Scientist: This site on a Streptomyces acyl carrier protein mixes acidic, basic and amide side chains with small hydrophobic patches. How does an antibody Fv match such varied chemistry?

The target is: MFRRNKIESKNESNGESASEAGPVTEEAIRGWMVDYLQNKLSVDPSQVDTTRSFEDYGLDSRAGIQMCGKLEKFVELRLSPALLYEHSSIDAVATHLGQRLSEESSH

The starting Fv is: VH: QITLKESGPTLVKPTQTLTLTCTVSGFSLTLHKVHWIRQPPGKALEWLGVIRVYGPNSYNAAFMSRLTITKDNSKNQVVLTMNNMDPVDTATYYCARQHPKSGAAAYWGQGTLVTVSS VL: DIQMTQSPSSLSASVGDRVTITCKASQDIDDELAWYQQKPGKAPKLLIYDASSRQTGVPDRFSGSGYGTDFTFTISSLQPEDIATYFCQQYDSLPYTFGQGTKLEIK

Co-folded model of the target and the binder:
Amino acid sequence: MFRRNKIESKNESNGESASEAGPVTEEAIRGWMVDYLQNKLSVDPSQVDTTRSFEDYGLDSRAGIQMCGKLEKFVELRLSPALLYEHSSIDAVATHLGQRLSEESSH
Amino acid sequence: QITLKESGPTLVKPTQTLTLTCTVSGFSLTLHKVHWIRQPPGKALEWLGVIRVYGPNSYNAAFMSRLTITKDNSKNQVVLTMNNMDPVDTATYYCARQHPKSGAAAYWGQGTLVTVSS
Amino acid sequence: DIQMTQSPSSLSASVGDRVTITCKASQDIDDELAWYQQKPGKAPKLLIYDASSRQTGVPDRFSGSGYGTDFTFTISSLQPEDIATYFCQQYDSLPYTFGQGTKLEIK
Repeated sequence: MFRRNKIESKNESNGESASEAGPVTEEAIRGWMVDYLQNKLSVDPSQVDTTRSFEDYGLDSRAGIQMCGKLEKFVELRLSPALLYEHSSIDAVATHLGQRLSEESSH
Repeated sequence: QITLKESGPTLVKPTQTLTLTCTVSGFSLTLHKVHWIRQPPGKALEWLGVIRVYGPNSYNAAFMSRLTITKDNSKNQVVLTMNNMDPVDTATYYCARQHPKSGAAAYWGQGTLVTVSS
Repeated sequence: DIQMTQSPSSLSASVGDRVTITCKASQDIDDELAWYQQKPGKAPKLLIYDASSRQTGVPDRFSGSGYGTDFTFTISSLQPEDIATYFCQQYDSLPYTFGQGTKLEIK
């Protein structure tokens, strides 16, 4: 969970405590969502594509609500139940929430 | 065949930096996550961190100030660097690949014992 | 951090016996729990993932159950080669954490 060896600095968010080492970023959110698909929805790693719609993964409304609830805890923001309809891919959600987190932390 | 093998020094002096290399084969680091986990003699396993396919690494907060994990996809290597070693860091260090559809660690290296003493 | 409390810490049983080991999580981890076998001087071997799914190649005498906080690992008919230490691990939240282990011996 979380991206650290890429272009981003180490532990910019997440090990839980990764948020202690750095902010939750768009890249951290993307990584979290990929992990969720693999771990909770049992999506094969070779089939994960961050541009692919949640509907194409077969994500039903119950699974989507559950994912939003867990994501809400990760980003520490109140999230709309409609989030995955309004932003239908991992990339779209990560970009949207990354922007929100940047705006909220800037006061 | 999926294999992981830890290599590096077996004896390190206090305050020195440990560097361990996990060499993998049979899978791509562009598709699978690798964890570092250690086991002090006679004690429970301790999770150290993970290198991901997407997104930044995650580290156990207890070690985060002195721990770095990197990878080289083309060399099939994941590298653990831990600064300021102390005798309490004496442990067998493992790298492990995550299960393809779960967070469990499905494939483990044989481990390497690192002893920290003067 | 999520504490994994495993019991018993050790047990002794006869070949053919049914063996039961429990693992309790300090908070709800859904089914994000694995069971490992570790023989002296060897790396852990994954037996059960997602609380109840048997890893490929693992004999069907090994099983797991549970959801939430209370988990059970069972060996239906103990074999001599099952002498080992058994560990649970949660992967719901970082840092991932392990139980202290149960040392299993044959009478």

Colleague: The structures and the binding changes are all computed, not measured. Numbering runs sequentially along each chain, with no antibody scheme. At the start, heavy Lys33 and Arg52 form salt bridges with target Asp35, while light Asp30 and Asp92 pair with target Lys40 and Lys70. Heavy Tyr54 rests against target Val34 and Thr50, and the third heavy loop follows the target from Gln38 to Pro45.

Scientist: True or false: heavy Ser58Ala would favor binding.

Colleague: False; predicted binding is about the same. The serine, in CDR-H2, has no stable target contact, and alanine only grazes target Ser19 and Glu20 as the pose shifts. The hydroxyl seems dispensable, and the starting design remains the current lead.

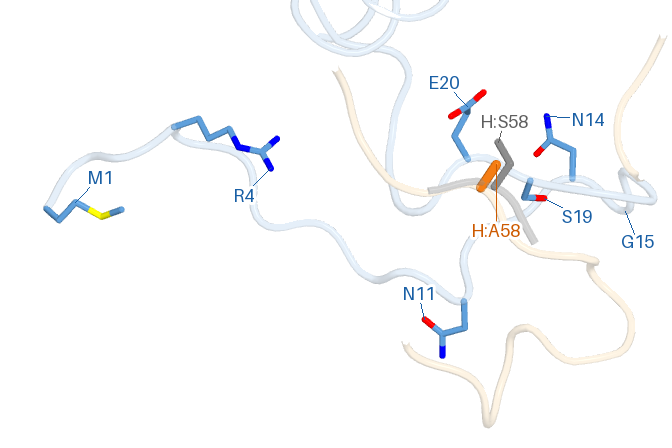
Heavy Ser58Ala, with the old side chain gray, the new one orange and target residues, including Ser19 and Glu20, blue. Dashes in these pictures mark polar contacts in a single prediction; the text counts only contacts that most of the models share.

Scientist: Would heavy Arg52Lys make a stronger or a weaker candidate?

Colleague: Weaker, by prediction, so arginine stays. It bridges from CDR-H2 to target Asp35, whereas the lysine candidate has no reliable pose. The charge is conserved, so arginine's reach or hydrogen bonding may matter in this particular background.

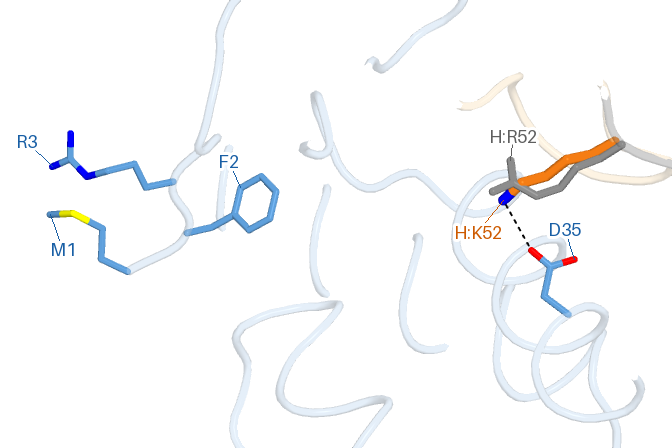
Heavy Arg52Lys, with target Met1, Phe2, Arg3 and Asp35.

Scientist: Does light Ser93Asn leave binding unchanged?

Colleague: No, modelled binding goes down, and the replacement is dropped. This CDR-L3 serine has no persistent target partner, and the asparagine candidate cannot be placed with confidence. The contacts don't explain the loss.

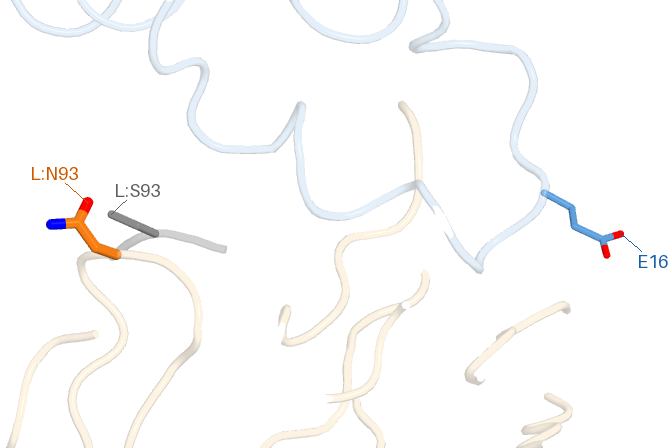
Light Ser93Asn, with target Glu16.

Scientist: True or false: relative to the current lead, heavy Tyr54Val + heavy Ser58Ala would favor binding.

Colleague: False; binding is expected to be much the same, so neither is kept. At heavy 54, in CDR-H2, valine holds on to target Val34 and exchanges Thr50 for Val48, while heavy 58 stays unengaged. In the shifted pose, heavy Lys33 gains a hydrogen bond to target Gln38, but the backbones of heavy His99 and Pro100 lose theirs. Gains and losses may cancel.

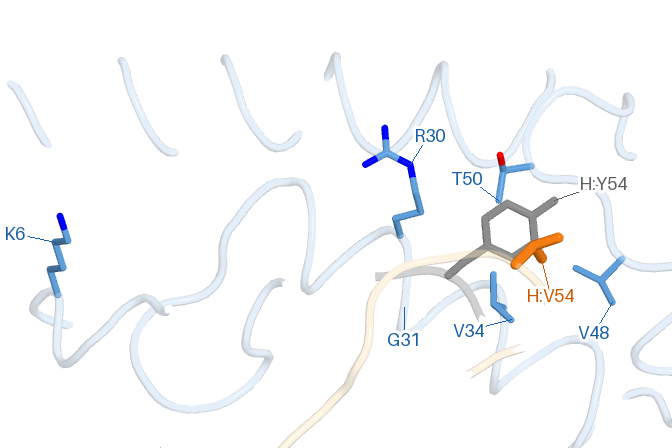
Heavy Tyr54Val, with target residues including Val34, Val48 and Thr50.

Scientist: Is heavy Pro56Asp a stronger or a weaker candidate?

Colleague: Weaker, the prediction suggests, so proline stays. Its ring, in CDR-H2, lies against target Glu27 and Ala28; with aspartate, the pose is uncertain. A carboxylate could repel that glutamate, and removing proline could loosen the loop.

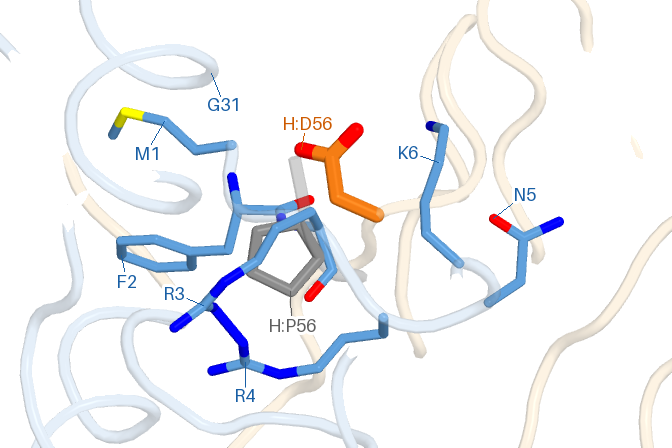
Heavy Pro56Asp laid onto the earlier design's pose, with target Met1 through Lys6 and Gly31.

Scientist: Does light Asp50His leave binding unchanged?

Colleague: No, predicted binding rises sharply, and this becomes the current lead. The CDR-L2 aspartate has no lasting contact, but histidine hydrogen-bonds to target Ser42 and the backbone of target Asn39. Its ring can donate a hydrogen bond, which a carboxylate cannot, and that plausibly suits this helix end. The pose also adjusts: heavy Tyr54 reaches target Val48, and heavy Lys33 bonds to target Gln38 in place of the heavy His99 and Pro100 backbones.

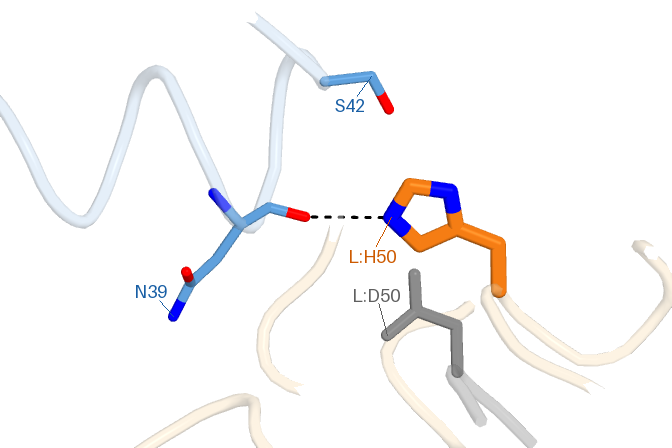
Light Asp50His, with target Asn39 and Ser42.

Scientist: True or false: heavy Gly55Ala + light Tyr91Asn would favor binding.

Colleague: False; the pair strongly disfavors computed binding and is discarded. Heavy Gly55 brushes target Glu27 and Gly31, light Tyr91 brushes target Asn39, and the candidate has no dependable pose. A methyl group might strain CDR-H2, or losing the ring might leave CDR-L3 poorly supported, but the effects can't be separated.

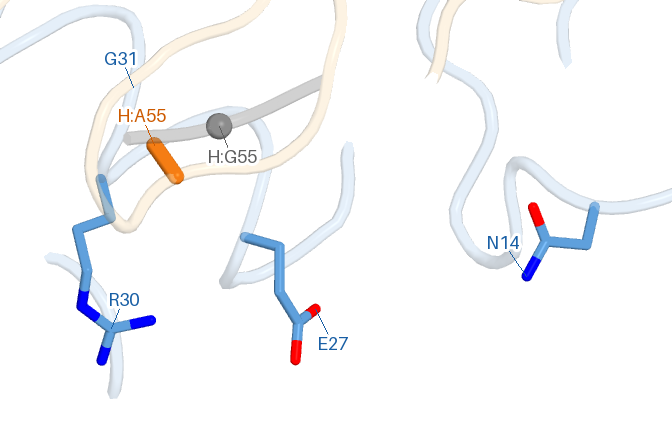
Heavy Gly55Ala, with target Asn14, Glu27, Arg30 and Gly31.

Scientist: Would heavy Arg52Lys + heavy Pro100Ser be stronger or weaker?

Colleague: Stronger, as modelled, and both join the current lead. Lysine preserves arginine's packing and salt bridge with target Asp35. In CDR-H3, serine skims target Val43, Asp44 and Pro45, just as proline does. These contacts don't account for the gain, though the pose moves. Since lysine alone fares worse in the starting design, its effect may depend on its surroundings.

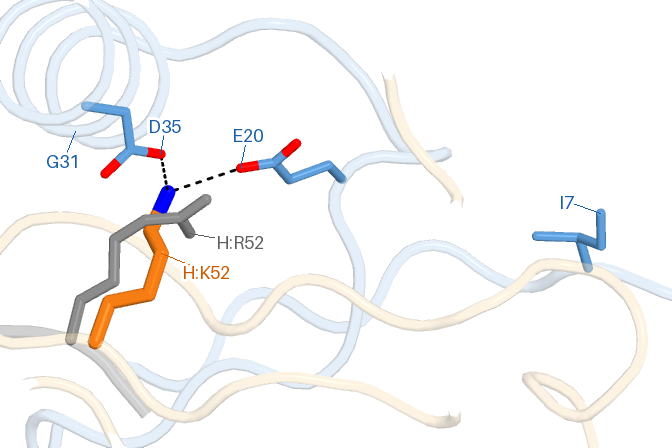
Heavy Arg52Lys, with target Ile7, Glu20, Gly31 and Asp35.

Scientist: Does heavy Asn57His + light Tyr96His leave binding unchanged?

Colleague: No, predicted binding falls steeply, so neither is retained. Heavy 57 has no regular target contact either way. Light Tyr96, in CDR-L3, hydrogen-bonds to target Asn39, and the shorter histidine loses that bond. That is the likelier cause, although no candidate isolates it.

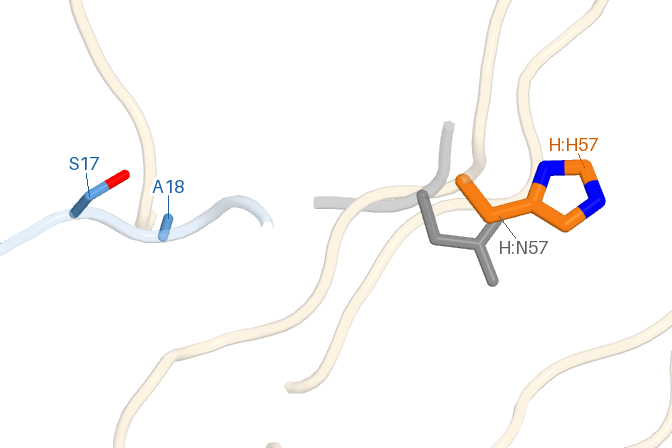
Heavy Asn57His, with target Ser17 and Ala18.

Scientist: True or false: heavy Ser100Tyr would improve on the current lead.

Colleague: False; it is expected to bind far more weakly, and serine stays. Where serine only skims the surface, tyrosine presses against target Asp44 and Pro45, and the backbones of heavy 99 and 100 bond to target Gln38. The added contacts don't explain the decline. Perhaps the bulky ring forces a less favorable overall fit.

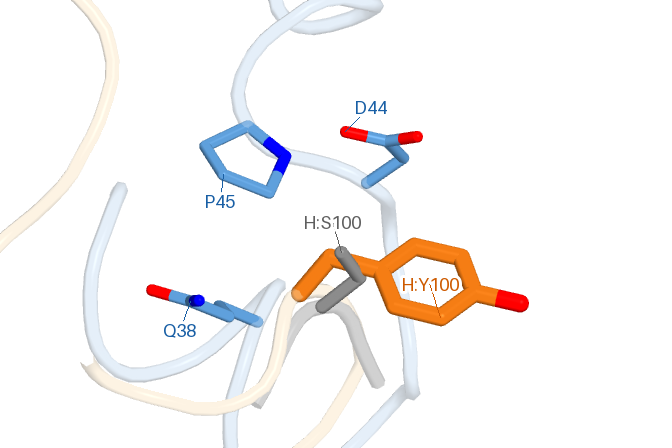
Heavy Ser100Tyr, with target Gln38, Asp44 and Pro45.

Scientist: Would heavy Pro56Glu give a stronger or a weaker candidate?

Colleague: Much weaker, by prediction, so it is set aside. Proline's fit against target Glu27 and Ala28 gives way to an unresolved pose. Both acids now fare poorly here, consistent with either charge repulsion or lost loop rigidity.

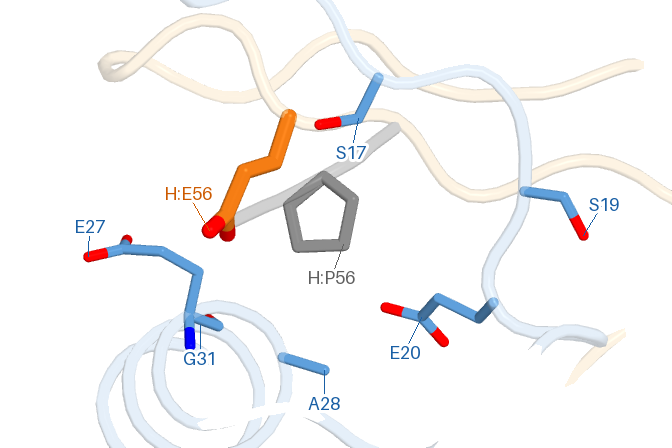
Heavy Pro56Glu laid onto the earlier design's pose, with target residues including Glu27 and Ala28.

Scientist: Does heavy His32Met + heavy Tyr54Ile leave binding unchanged?

Colleague: No, computed binding drops a long way, and the current lead stands. Methionine, in CDR-H1, keeps histidine's contact with target Pro45. Isoleucine still meets target Arg30 and Val34 but loses tyrosine's reach to Val48 and Thr50, while the heavy Gly55 backbone gains a bond to target Glu27. Reduced coverage might hurt, yet the smaller valine is tolerated in an earlier pair, so size alone is no explanation and methionine may contribute.

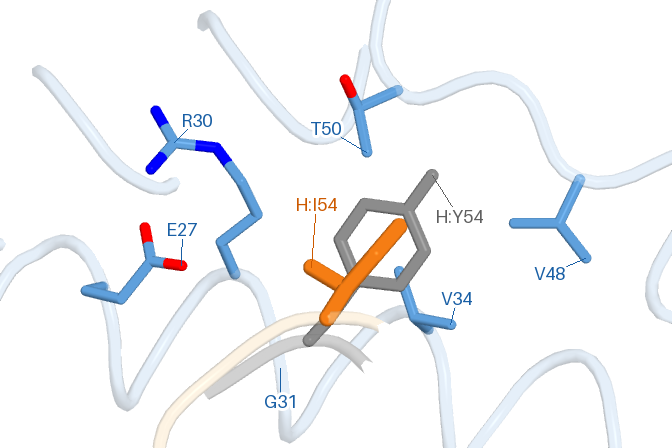
Heavy Tyr54Ile, with target residues including Arg30, Val34, Val48 and Thr50.

Scientist: True or false: heavy Ser100Pro would favor binding.

Colleague: False; restoring proline greatly weakens predicted binding, so serine remains. Proline settles against target Pro45, replacing serine's light touch along Val43 to Pro45, and the pose shifts. This reversal isolates serine's value when heavy Lys52 is present. Given the tyrosine result too, the loop seems to prefer a small residue that leaves its backbone free.

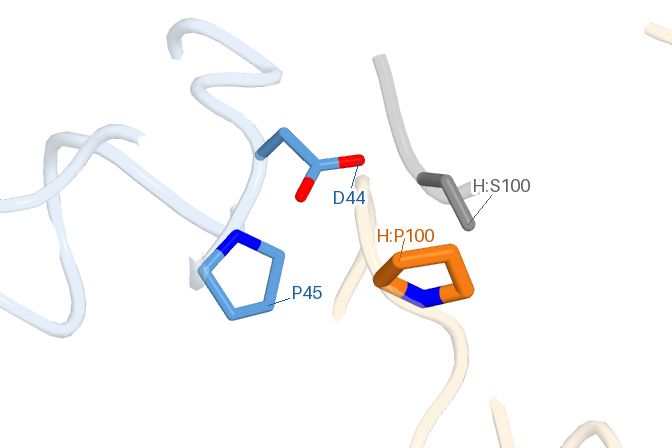
Heavy Ser100Pro, with target Asp44 and Pro45.

Scientist: Is heavy Ser58Glu stronger or weaker?

Colleague: Neither; it is modelled as roughly equivalent and isn't carried forward. Neither residue holds a target contact. The shifted pose loses heavy Lys33's bond to target Gln38 and heavy Lys52's packing against target Asp35, apparently at little net cost.

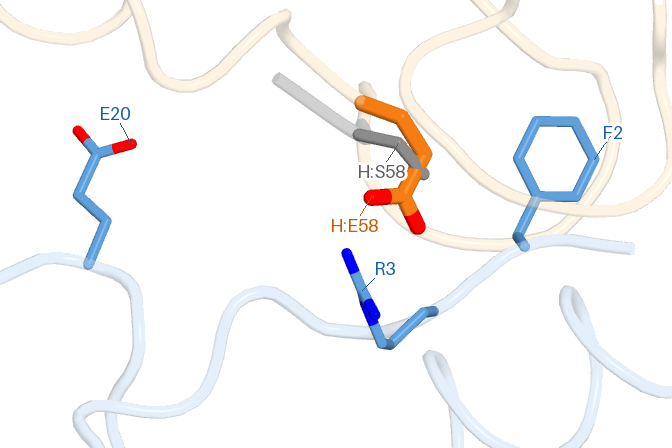
Heavy Ser58Glu, with target Phe2, Arg3 and Glu20.

Scientist: Does heavy Leu31Ile leave binding unchanged?

Colleague: No, predicted binding goes up, making this the current lead. In CDR-H1, leucine hardly reaches target Pro45, whereas isoleucine nestles against Pro45 and Ser46. Branching closer to the backbone may fit that patch better. The accompanying shift could also contribute: heavy His32 leaves target Pro45, heavy Pro56 meets target Glu12, and heavy Met64, in the framework, meets target Glu8 and Asn11.

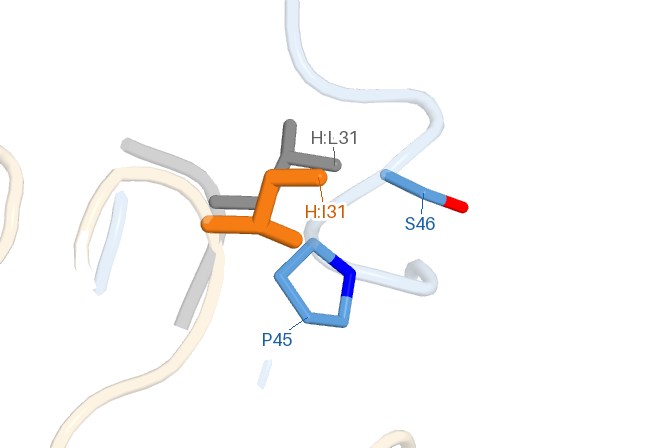
Heavy Leu31Ile, with target Pro45 and Ser46.

Scientist: Which design is best overall?

Colleague: The one carrying heavy Leu31Ile + heavy Arg52Lys + heavy Pro100Ser + light Asp50His. It is predicted to bind far better than the start, with a confidently modelled interface.

Its sequence is: VH: QITLKESGPTLVKPTQTLTLTCTVSGFSLTIHKVHWIRQPPGKALEWLGVIKVYGPNSYNAAFMSRLTITKDNSKNQVVLTMNNMDPVDTATYYCARQHSKSGAAAYWGQGTLVTVSS VL: DIQMTQSPSSLSASVGDRVTITCKASQDIDDELAWYQQKPGKAPKLLIYHASSRQTGVPDRFSGSGYGTDFTFTISSLQPEDIATYFCQQYDSLPYTFGQGTKLEIK

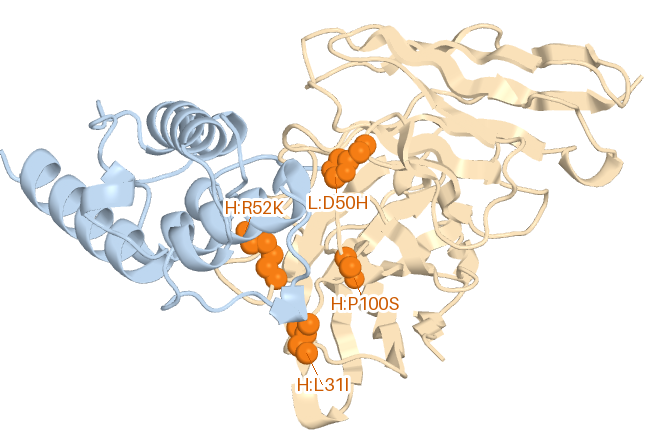
The whole final complex, with the target pale blue, the binder pale orange and side chains that differ from the start as orange spheres.

Scientist: So what does this target want from a binder?

Colleague: The predictions favor hydrogen-bond partners around target Asn39 and Ser42, most clearly light His50, alongside light Tyr96 and heavy Gln98. The favored interface also matches charges, with heavy Lys33 and Lys52 at target Asp35, and light Asp30 at target Lys40 and Lys70. Packing comes from a branched hydrophobic residue, heavy Ile31, at target Pro45, and from heavy Tyr54 around target Val34. Heavy 56 does best as proline and heavy 100 as a small, flexible serine, while heavy 58 tolerates alanine or glutamate.

They disfavor acids at heavy 56, asparagine at light 93, and tyrosine or proline at heavy 100 in the Lys52 background. Replacing heavy Gly55, light Tyr91 or light Tyr96 looks risky, as does isoleucine at heavy 54, though that evidence comes only from paired replacements.